Researcher: The target is an ACT domain-containing protein from Dyella: MPMIRMRISGDHDKLDTLINAIRGIDGIEHVEDVDEESMDEMRDDSSSSELVDDNQGDVVRVEIEAPQKKVELVRNVALLASRELDIAVEFVDEF

The starting nanobody, numbered sequentially along its chain, is: QVQLQESGGGLVQAGDSLRLSCAASGRSISSLSIGWFRQAPGKEREFVAASFYITLYEDSVKGRFTISRNNAKNTVYLQMNSLKPEDTAVYYCVAGDRDGGYNPTDEEDYDYWGQGTQVTVSS

Predicted complex (target, then binder):
């Protein structure tokens, strides 16, 4: 079963809206989301000269197990949410 | 086969509210993407709102219009508040397979169309 991975960021309530929309699609077996704020190892010396502003909203990693026939639908829902909810969506092969 | 019946249109004054209804038959609305398009005289048809996995609105109606569903009645509503003369149009209810659409703002993604209901907003 294909796995869709995306990094999403934006207002907390709007990220929840997208995650819940994906959970509502028939055939979606598993949706995991992890807040990237708990991942301190991503900071380095060149990045630390500019403080990360907490006003940028949440950054969340999302993993979705979807049947092949639903992969395009999941991606379209995420892209529509990016435009409609003003959230950033980046599809990735791995975290 | 899906059939759509709009109702609730009429003549109102600027600032008024109207609620449009779209009763569907043939399939449950739970399996459908349902939305609204409108066409003013002499203009091209334009997207208004869609009830999809993400609810979408055309920018000029955001905050004023709300789309909602009643699955038990197989009906979709468009609540239109703070109406303006530029909202004057024929409003069409539209439906397509929820899992088959790529872009619910594109009229070509909808297979089923109502006959339309006239909304006229006088200043």
């Amino acid at each position: 079963m294909p796995m869709i991975r995306m990094r999403i960021s934006g207002d907390h309530d709007k990220l929840d809206t997208l995650i819940n929309a994906i959970r509502g699609i028939d055939g979606i077996e598993h949706v995991e989301d992890v807040d990237e704020e708990s991942m301190d190892e991503m900071r380095d010396d060149s990045s630390s000269s500019e403080l990360v502003d907490d006003n940028q909203g949440d950054v969340v990693r999302v993993e979705i197990e979807a049947p092949q026939k639903k992969v395009e639908l999941v991606r379209n829902v995420a892209l529509l949410a990016s435009r409609e909810l003003d959230i950033a969506v980046e599809f990735v092969d791995e975290f | 086969q899906v059939q759509l019946q709009e109702s609730g249109g009429g003549l109102v004054q600027a600032g008024d509210s109207l609620r449009l209804s779209c009763a569907a038959s043939g399939r449950s609305i739970s399996s459908l993407s349902i939305g609204w398009f409108r066409q003013a005289p002499g203009k091209e048809r334009e997207f208004v709102a869609a009830s999809f996995y993400i609810t979408l609105y055309e920018d000029s109606v955001k905050g004023r219009f709300t789309i909602s569903r009643n699955n038990a009645k197989n009906t979709v509503y468009l609540q239109m508040n703070s109406l303006k003369p530029e909202d004057t149009a024929v409003y069409y209810c539209v439906a397509g397979d929820r899992d088959g659409g790529y872009n619910p703002t594109d009229e070509e993604d909808y297979d089923y169309w109502g006959q339309g209901t006239q909304v006229t907003v006088s200043s």

Modeller: All structures and binding effects discussed here are computed predictions, not measurements.

Researcher: What happens with L56F and R98K?

Modeller: Predicted affinity rises, and this variant becomes the parent. In the binder's CDR2, Phe56 lies against the target's Leu80 and Glu84, as Leu56 does, and its broader ring may cover them better. In CDR3, Arg98 has no steady contact and Lys98 only grazes the target's Leu73, so the contacts don't establish which mutation helps.

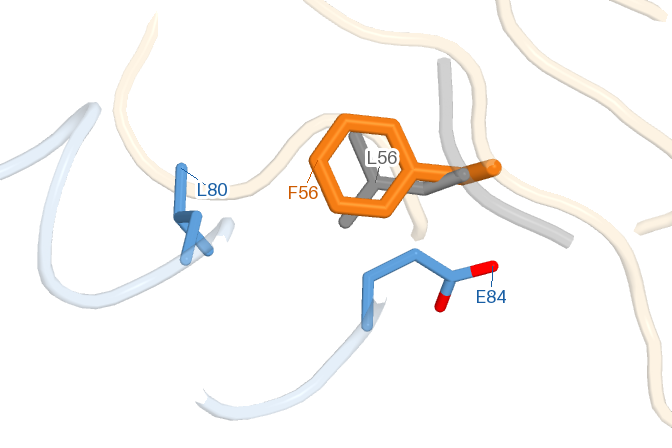
L56F beside the target's Leu80 and Glu84, with the old side chain gray, the new one orange and target residues blue. In every panel, a dashed line is a polar contact in that particular model; a bond that most other predictions lack is treated as absent in the text.

Researcher: How about Y53I with I54T?

Modeller: Predicted affinity falls sharply, with no reliable binding pose. In the parent's CDR2, Tyr53 rests on the target's Ile25, Leu73 and Val77, and Ile54 on its Ala81, Glu84 and Leu85. Losing a ring and making its neighbor smaller and more polar probably leaves this largely hydrophobic surface poorly covered.

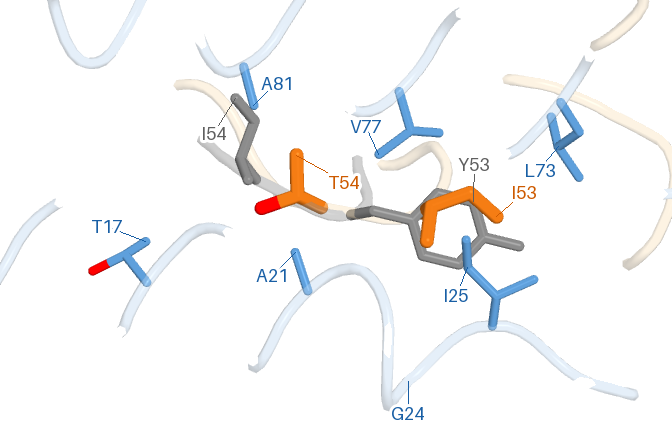
Y53I and I54T, with target residues including Ile25, Leu73, Val77 and Ala81.

Researcher: And F52P together with Y53R?

Modeller: The fall in predicted affinity is large, and the binder cannot be placed with confidence. Both CDR2 rings go: Phe52 from the target's Leu80, and Tyr53 from its Ile25, Leu73 and Val77. Proline may distort the loop, while arginine brings charge to a nonpolar patch.

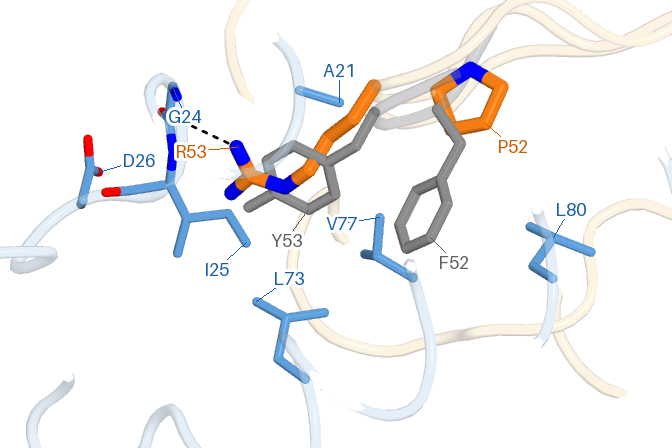
F52P and Y53R, with target residues including Ile25, Leu73, Val77 and Leu80.

Researcher: What do Y53T and F56L do?

Modeller: Predicted affinity falls steeply, leaving no dependable pose. The starting design already accommodates Leu56 against the target's Leu80 and Glu84, so suspicion rests mainly on Thr53. It seems too short to span the target's Ile25, Leu73 and Val77 as tyrosine does.

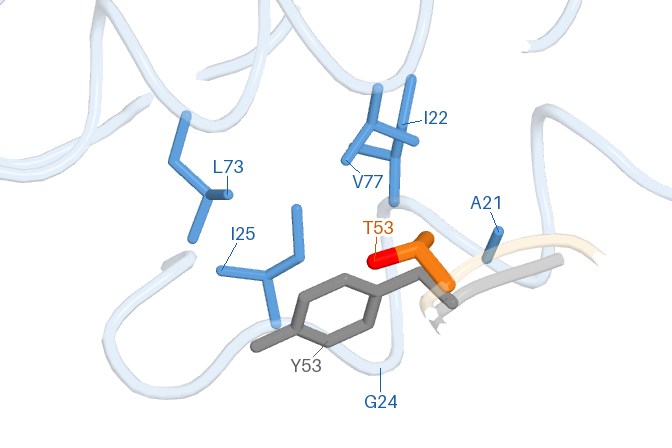
Y53T laid onto the parent's pose, with target residues including Ile25, Leu73 and Val77.

Researcher: What about T55Y and F56N?

Modeller: There is a large fall in predicted affinity. CDR2 position 55 only brushes the target's Glu84, whether threonine or tyrosine. Asn56 scarcely reaches Leu80 and Glu84, which Phe56 covers, and the binder's Tyr57 loses its backbone hydrogen bond to Glu84. The added ring apparently cannot replace the one removed.

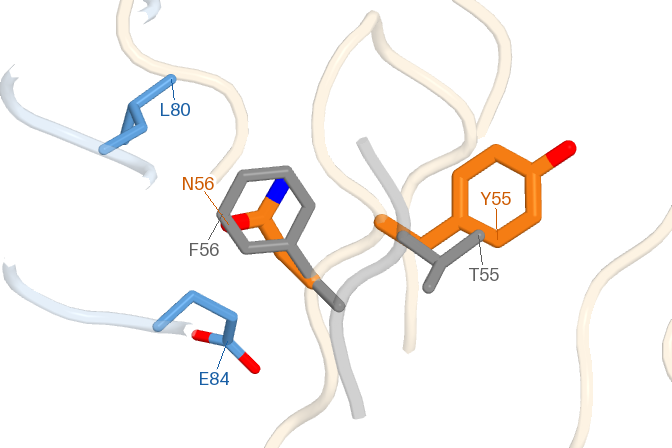
T55Y and F56N beside the target's Leu80 and Glu84.

Researcher: How does F56R with D99N fare?

Modeller: Predicted affinity falls a long way, and no trustworthy pose emerges. Neutral Asn99 cannot keep the salt bridge from CDR3's Asp99 to the target's Lys70. Arg56 replaces the ring on the target's Leu80 and Glu84 with a positive charge that its Arg83 might repel. Either could be responsible.

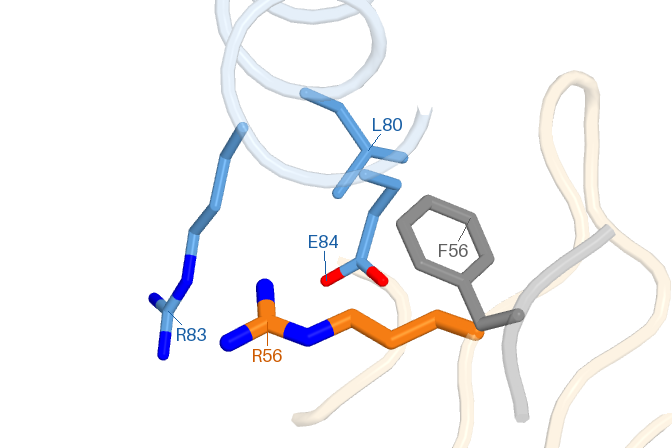
F56R with the target's Leu80, Arg83 and Glu84.

Researcher: What comes of G96M and N103D?

Modeller: Predicted affinity rises, and both CDR3 mutations join the parent. Asn103 only skims the target's Leu80, whereas the similarly sized but negative Asp103 forms a salt bridge with its Arg83. That is the likeliest explanation. Neither Gly96 nor Met96 steadily touches the target, though an effect on loop shape is possible.

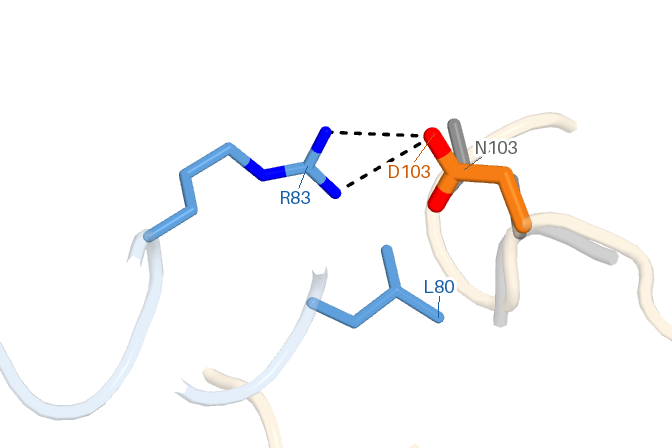
N103D beside the target's Leu80 and Arg83.

Researcher: And F56K with Y102T?

Modeller: Predicted affinity falls heavily. Lys56 keeps Phe56's contacts and adds a salt bridge to the target's Glu84, but sits near its like-charged Arg83. In CDR3, Thr102 touches the target's Leu73 and Asn76, with a hydrogen bond to Asn76 replacing Tyr102's backbone one. The binder's Ile54 trades Leu85 for Leu80, Phe52 leaves Val77, and Tyr57 loses its bond to Glu84. The new contacts apparently don't repay that disruption.

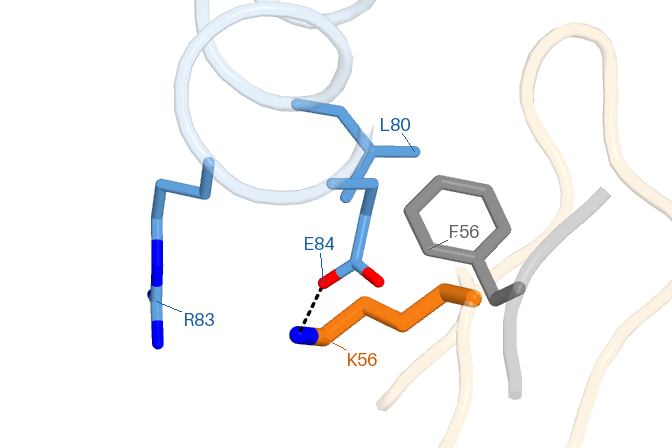
F56K with the target's Leu80, Arg83 and Glu84.

Researcher: What is the effect of F56I and D99G?

Modeller: Predicted affinity falls. Ile56 retains the target's Leu80 but not Glu84, and Gly99 gives up the Lys70 salt bridge for a faint touch. The binder's Phe52 and Tyr102 pick up Leu73, but Phe52 loses Val77, Ile54 loses Leu85, and Gly101 loses its backbone hydrogen bond to Asn76. Hydrophobicity at 56 may not suffice, though the missing charge clouds that inference.

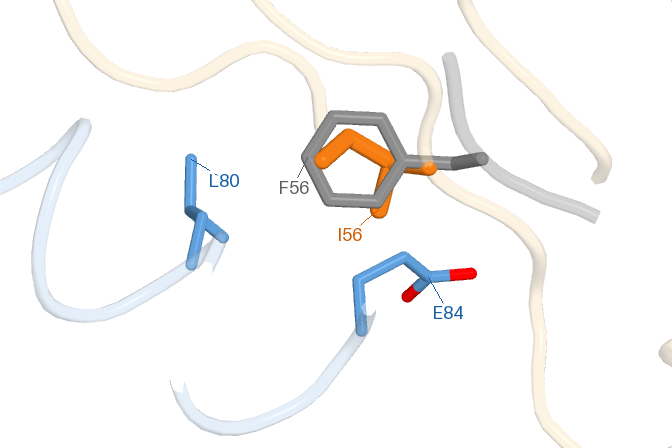
F56I beside the target's Leu80 and Glu84.

Researcher: How about F52L and Y102L?

Modeller: Predicted affinity falls sharply. Phe52 covers the target's Val77 and Leu80, while the smaller Leu52 just grazes Leu80. Leu102 also only grazes Leu80, without Tyr102's backbone hydrogen bond to Asn76. The binder's Tyr53 loses Leu73, and its Asp103 loses the Arg83 salt bridge, suggesting a broadly loosened interface.

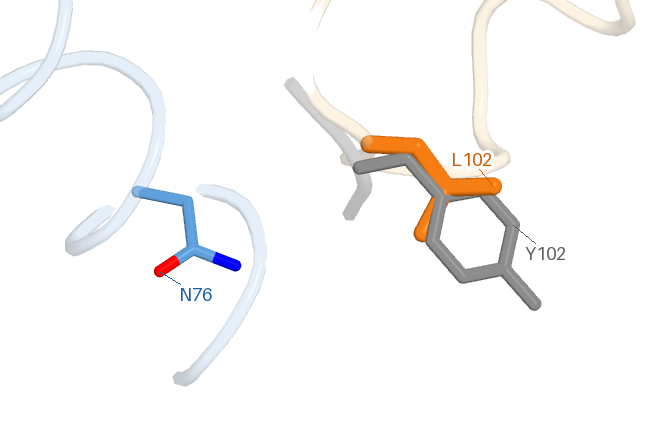
Y102L beside the target's Asn76.

Researcher: What happens with F52P and F56Q?

Modeller: A steep fall in predicted affinity leaves the pose unresolved. Phe52 and Phe56 both lean on the target's Leu80, and also reach Val77 and Glu84 respectively. Proline and polar glutamine probably cannot supply the same nonpolar cover.

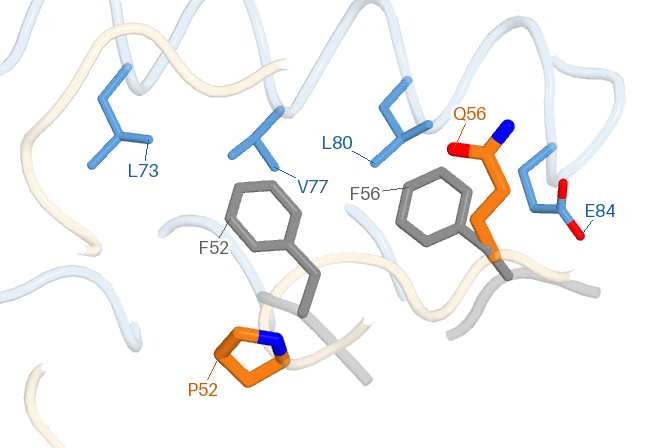
F52P and F56Q with the target's Leu73, Val77, Leu80 and Glu84.

Researcher: And I54L paired with Y102L?

Modeller: Here predicted affinity rises, giving a new parent. Leu54 keeps the target's Ala81 and Leu85 and exchanges Glu84 for Ala21, an entirely nonpolar setting that may suit leucine's shape. The binder's Tyr53 gains Ala21 and Gly24, and Asp103 gains Leu80. Leu102 loses the backbone bond to Asn76 and only brushes that residue and Leu80. Since Y102L is tolerated here, F52L looks the likelier culprit in their earlier pairing.

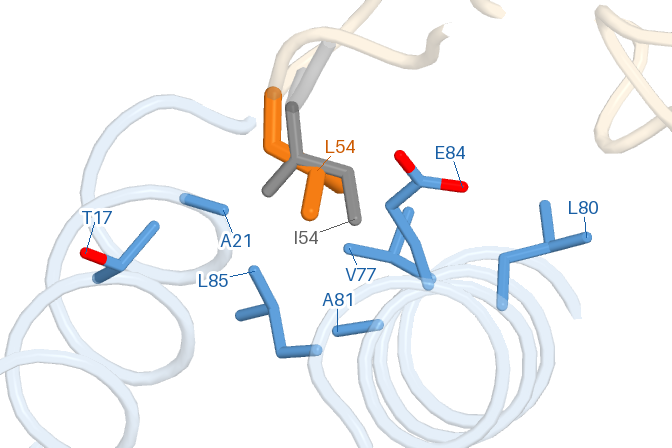
I54L, with target residues including Ala21, Ala81, Glu84 and Leu85.

Researcher: What do Y53F and G101R do?

Modeller: Predicted affinity falls substantially. Without the hydroxyl, Phe53 keeps the target's Ile25, Leu73 and Val77 but loses Ala21 and Gly24. In CDR3, Arg101 makes no lasting contact, whereas Gly101's backbone hydrogen bonds to the target's Asn76. The binder's Phe52, Leu54 and Asp103 also lose Val77, Ala21 and Leu80 respectively. Both tyrosine's reach and glycine's flexibility may matter.

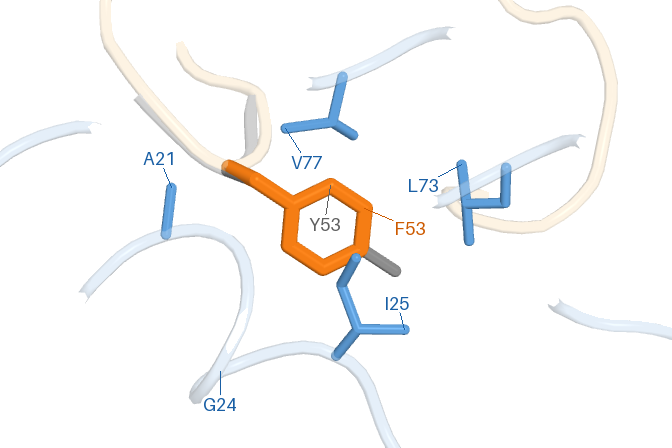
Y53F with the target's Ala21, Gly24, Ile25, Leu73 and Val77.

Researcher: How does F52K with Y53V fare?

Modeller: Predicted affinity falls drastically, and no convincing pose remains. Lys52 puts charge where phenylalanine meets the target's Val77 and Leu80. Valine is hydrophobic, but probably too small to cover Tyr53's patch of Ala21, Gly24, Ile25, Leu73 and Val77.

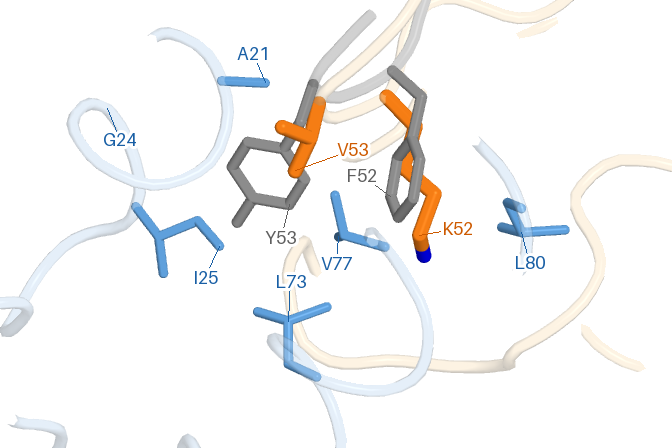
F52K and Y53V, with target residues including Ile25, Leu73, Val77 and Leu80.

Researcher: What about F52Q and G101Y?

Modeller: The result is a fall in predicted affinity. Polar Gln52 loses the target's Val77 and hardly meets Leu80. Tyr101 lies against the target's Glu72 and Asn76 in place of glycine's backbone bond, perhaps compensating partly. The binder's Tyr53, Leu54 and Asp103 meanwhile lose Ala21, Leu85 and Leu80 respectively.

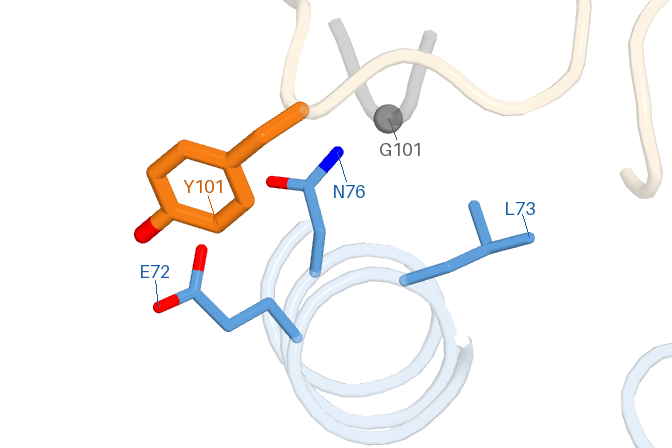
G101Y with the target's Glu72, Leu73 and Asn76.

Researcher: And F56H with L102Q?

Modeller: Predicted affinity falls greatly. His56, a smaller and more polar ring, holds the target's Leu80 but not Glu84. Gln102 turns leucine's light touch into a backbone hydrogen bond to Asn76, yet the binder's Phe52 shifts from Val77 to Leu73, Tyr53 loses Ala21, and Leu54 loses Leu85. Its Asp99 also nears the target's like-charged Asp26. One added bond seems insufficient to offset all that.

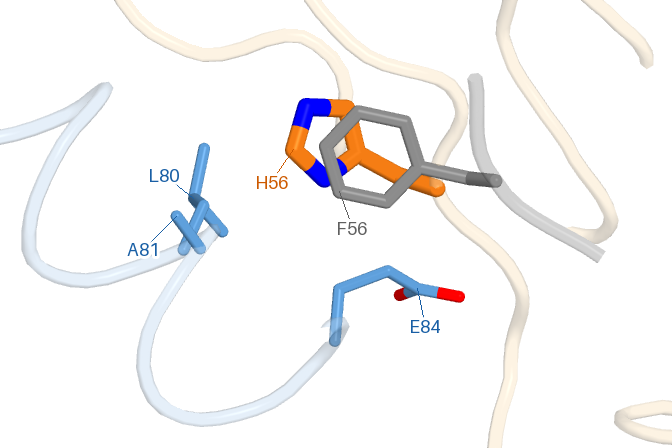
F56H with the target's Leu80, Ala81 and Glu84.

Researcher: Which design comes out best overall?

Modeller: The one carrying I54L, L56F, G96M, R98K, Y102L and N103D. Its predicted affinity is far above the start's, and its modelled interface is confident. Its sequence is: QVQLQESGGGLVQAGDSLRLSCAASGRSISSLSIGWFRQAPGKEREFVAASFYLTFYEDSVKGRFTISRNNAKNTVYLQMNSLKPEDTAVYYCVAMDKDGGLDPTDEEDYDYWGQGTQVTVSS

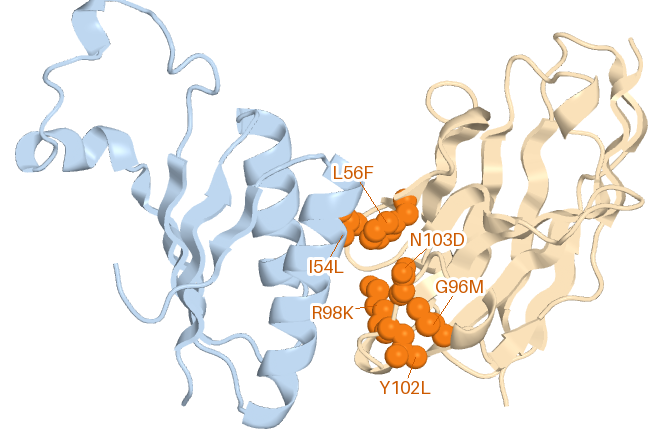
The final complex, with the target pale blue, the binder pale orange and side chains that differ from the start as orange spheres.

Researcher: What does this target want from a binder?

Modeller: The predictions favor nonpolar CDR2 side chains over a mostly helical target surface. That means Phe52 on the target's Val77 and Leu80, Tyr53 across Ala21, Gly24, Ile25, Leu73 and Val77, Leu54 against Ala21, Ala81 and Leu85, and Phe56 over Leu80 and Glu84. CDR3's Pro104 adds cover on Leu80.

Around that core they favor complementary charges: the binder's Asp99 with the target's Lys70, Asp103 with Arg83, and framework Lys62 with Glu84. The binder's Gly101 and Tyr57 make backbone hydrogen bonds to Asn76 and Glu84 respectively, and Thr105 hydrogen bonds to Arg83.

They disfavor smaller, polar or charged replacements for the rings at binder positions 52, 53 and 56, removal of Asp99's charge, and bulk at 101, even when a variant adds a bond. Because every variant pairs two mutations, these preferences are inferences rather than isolated effects.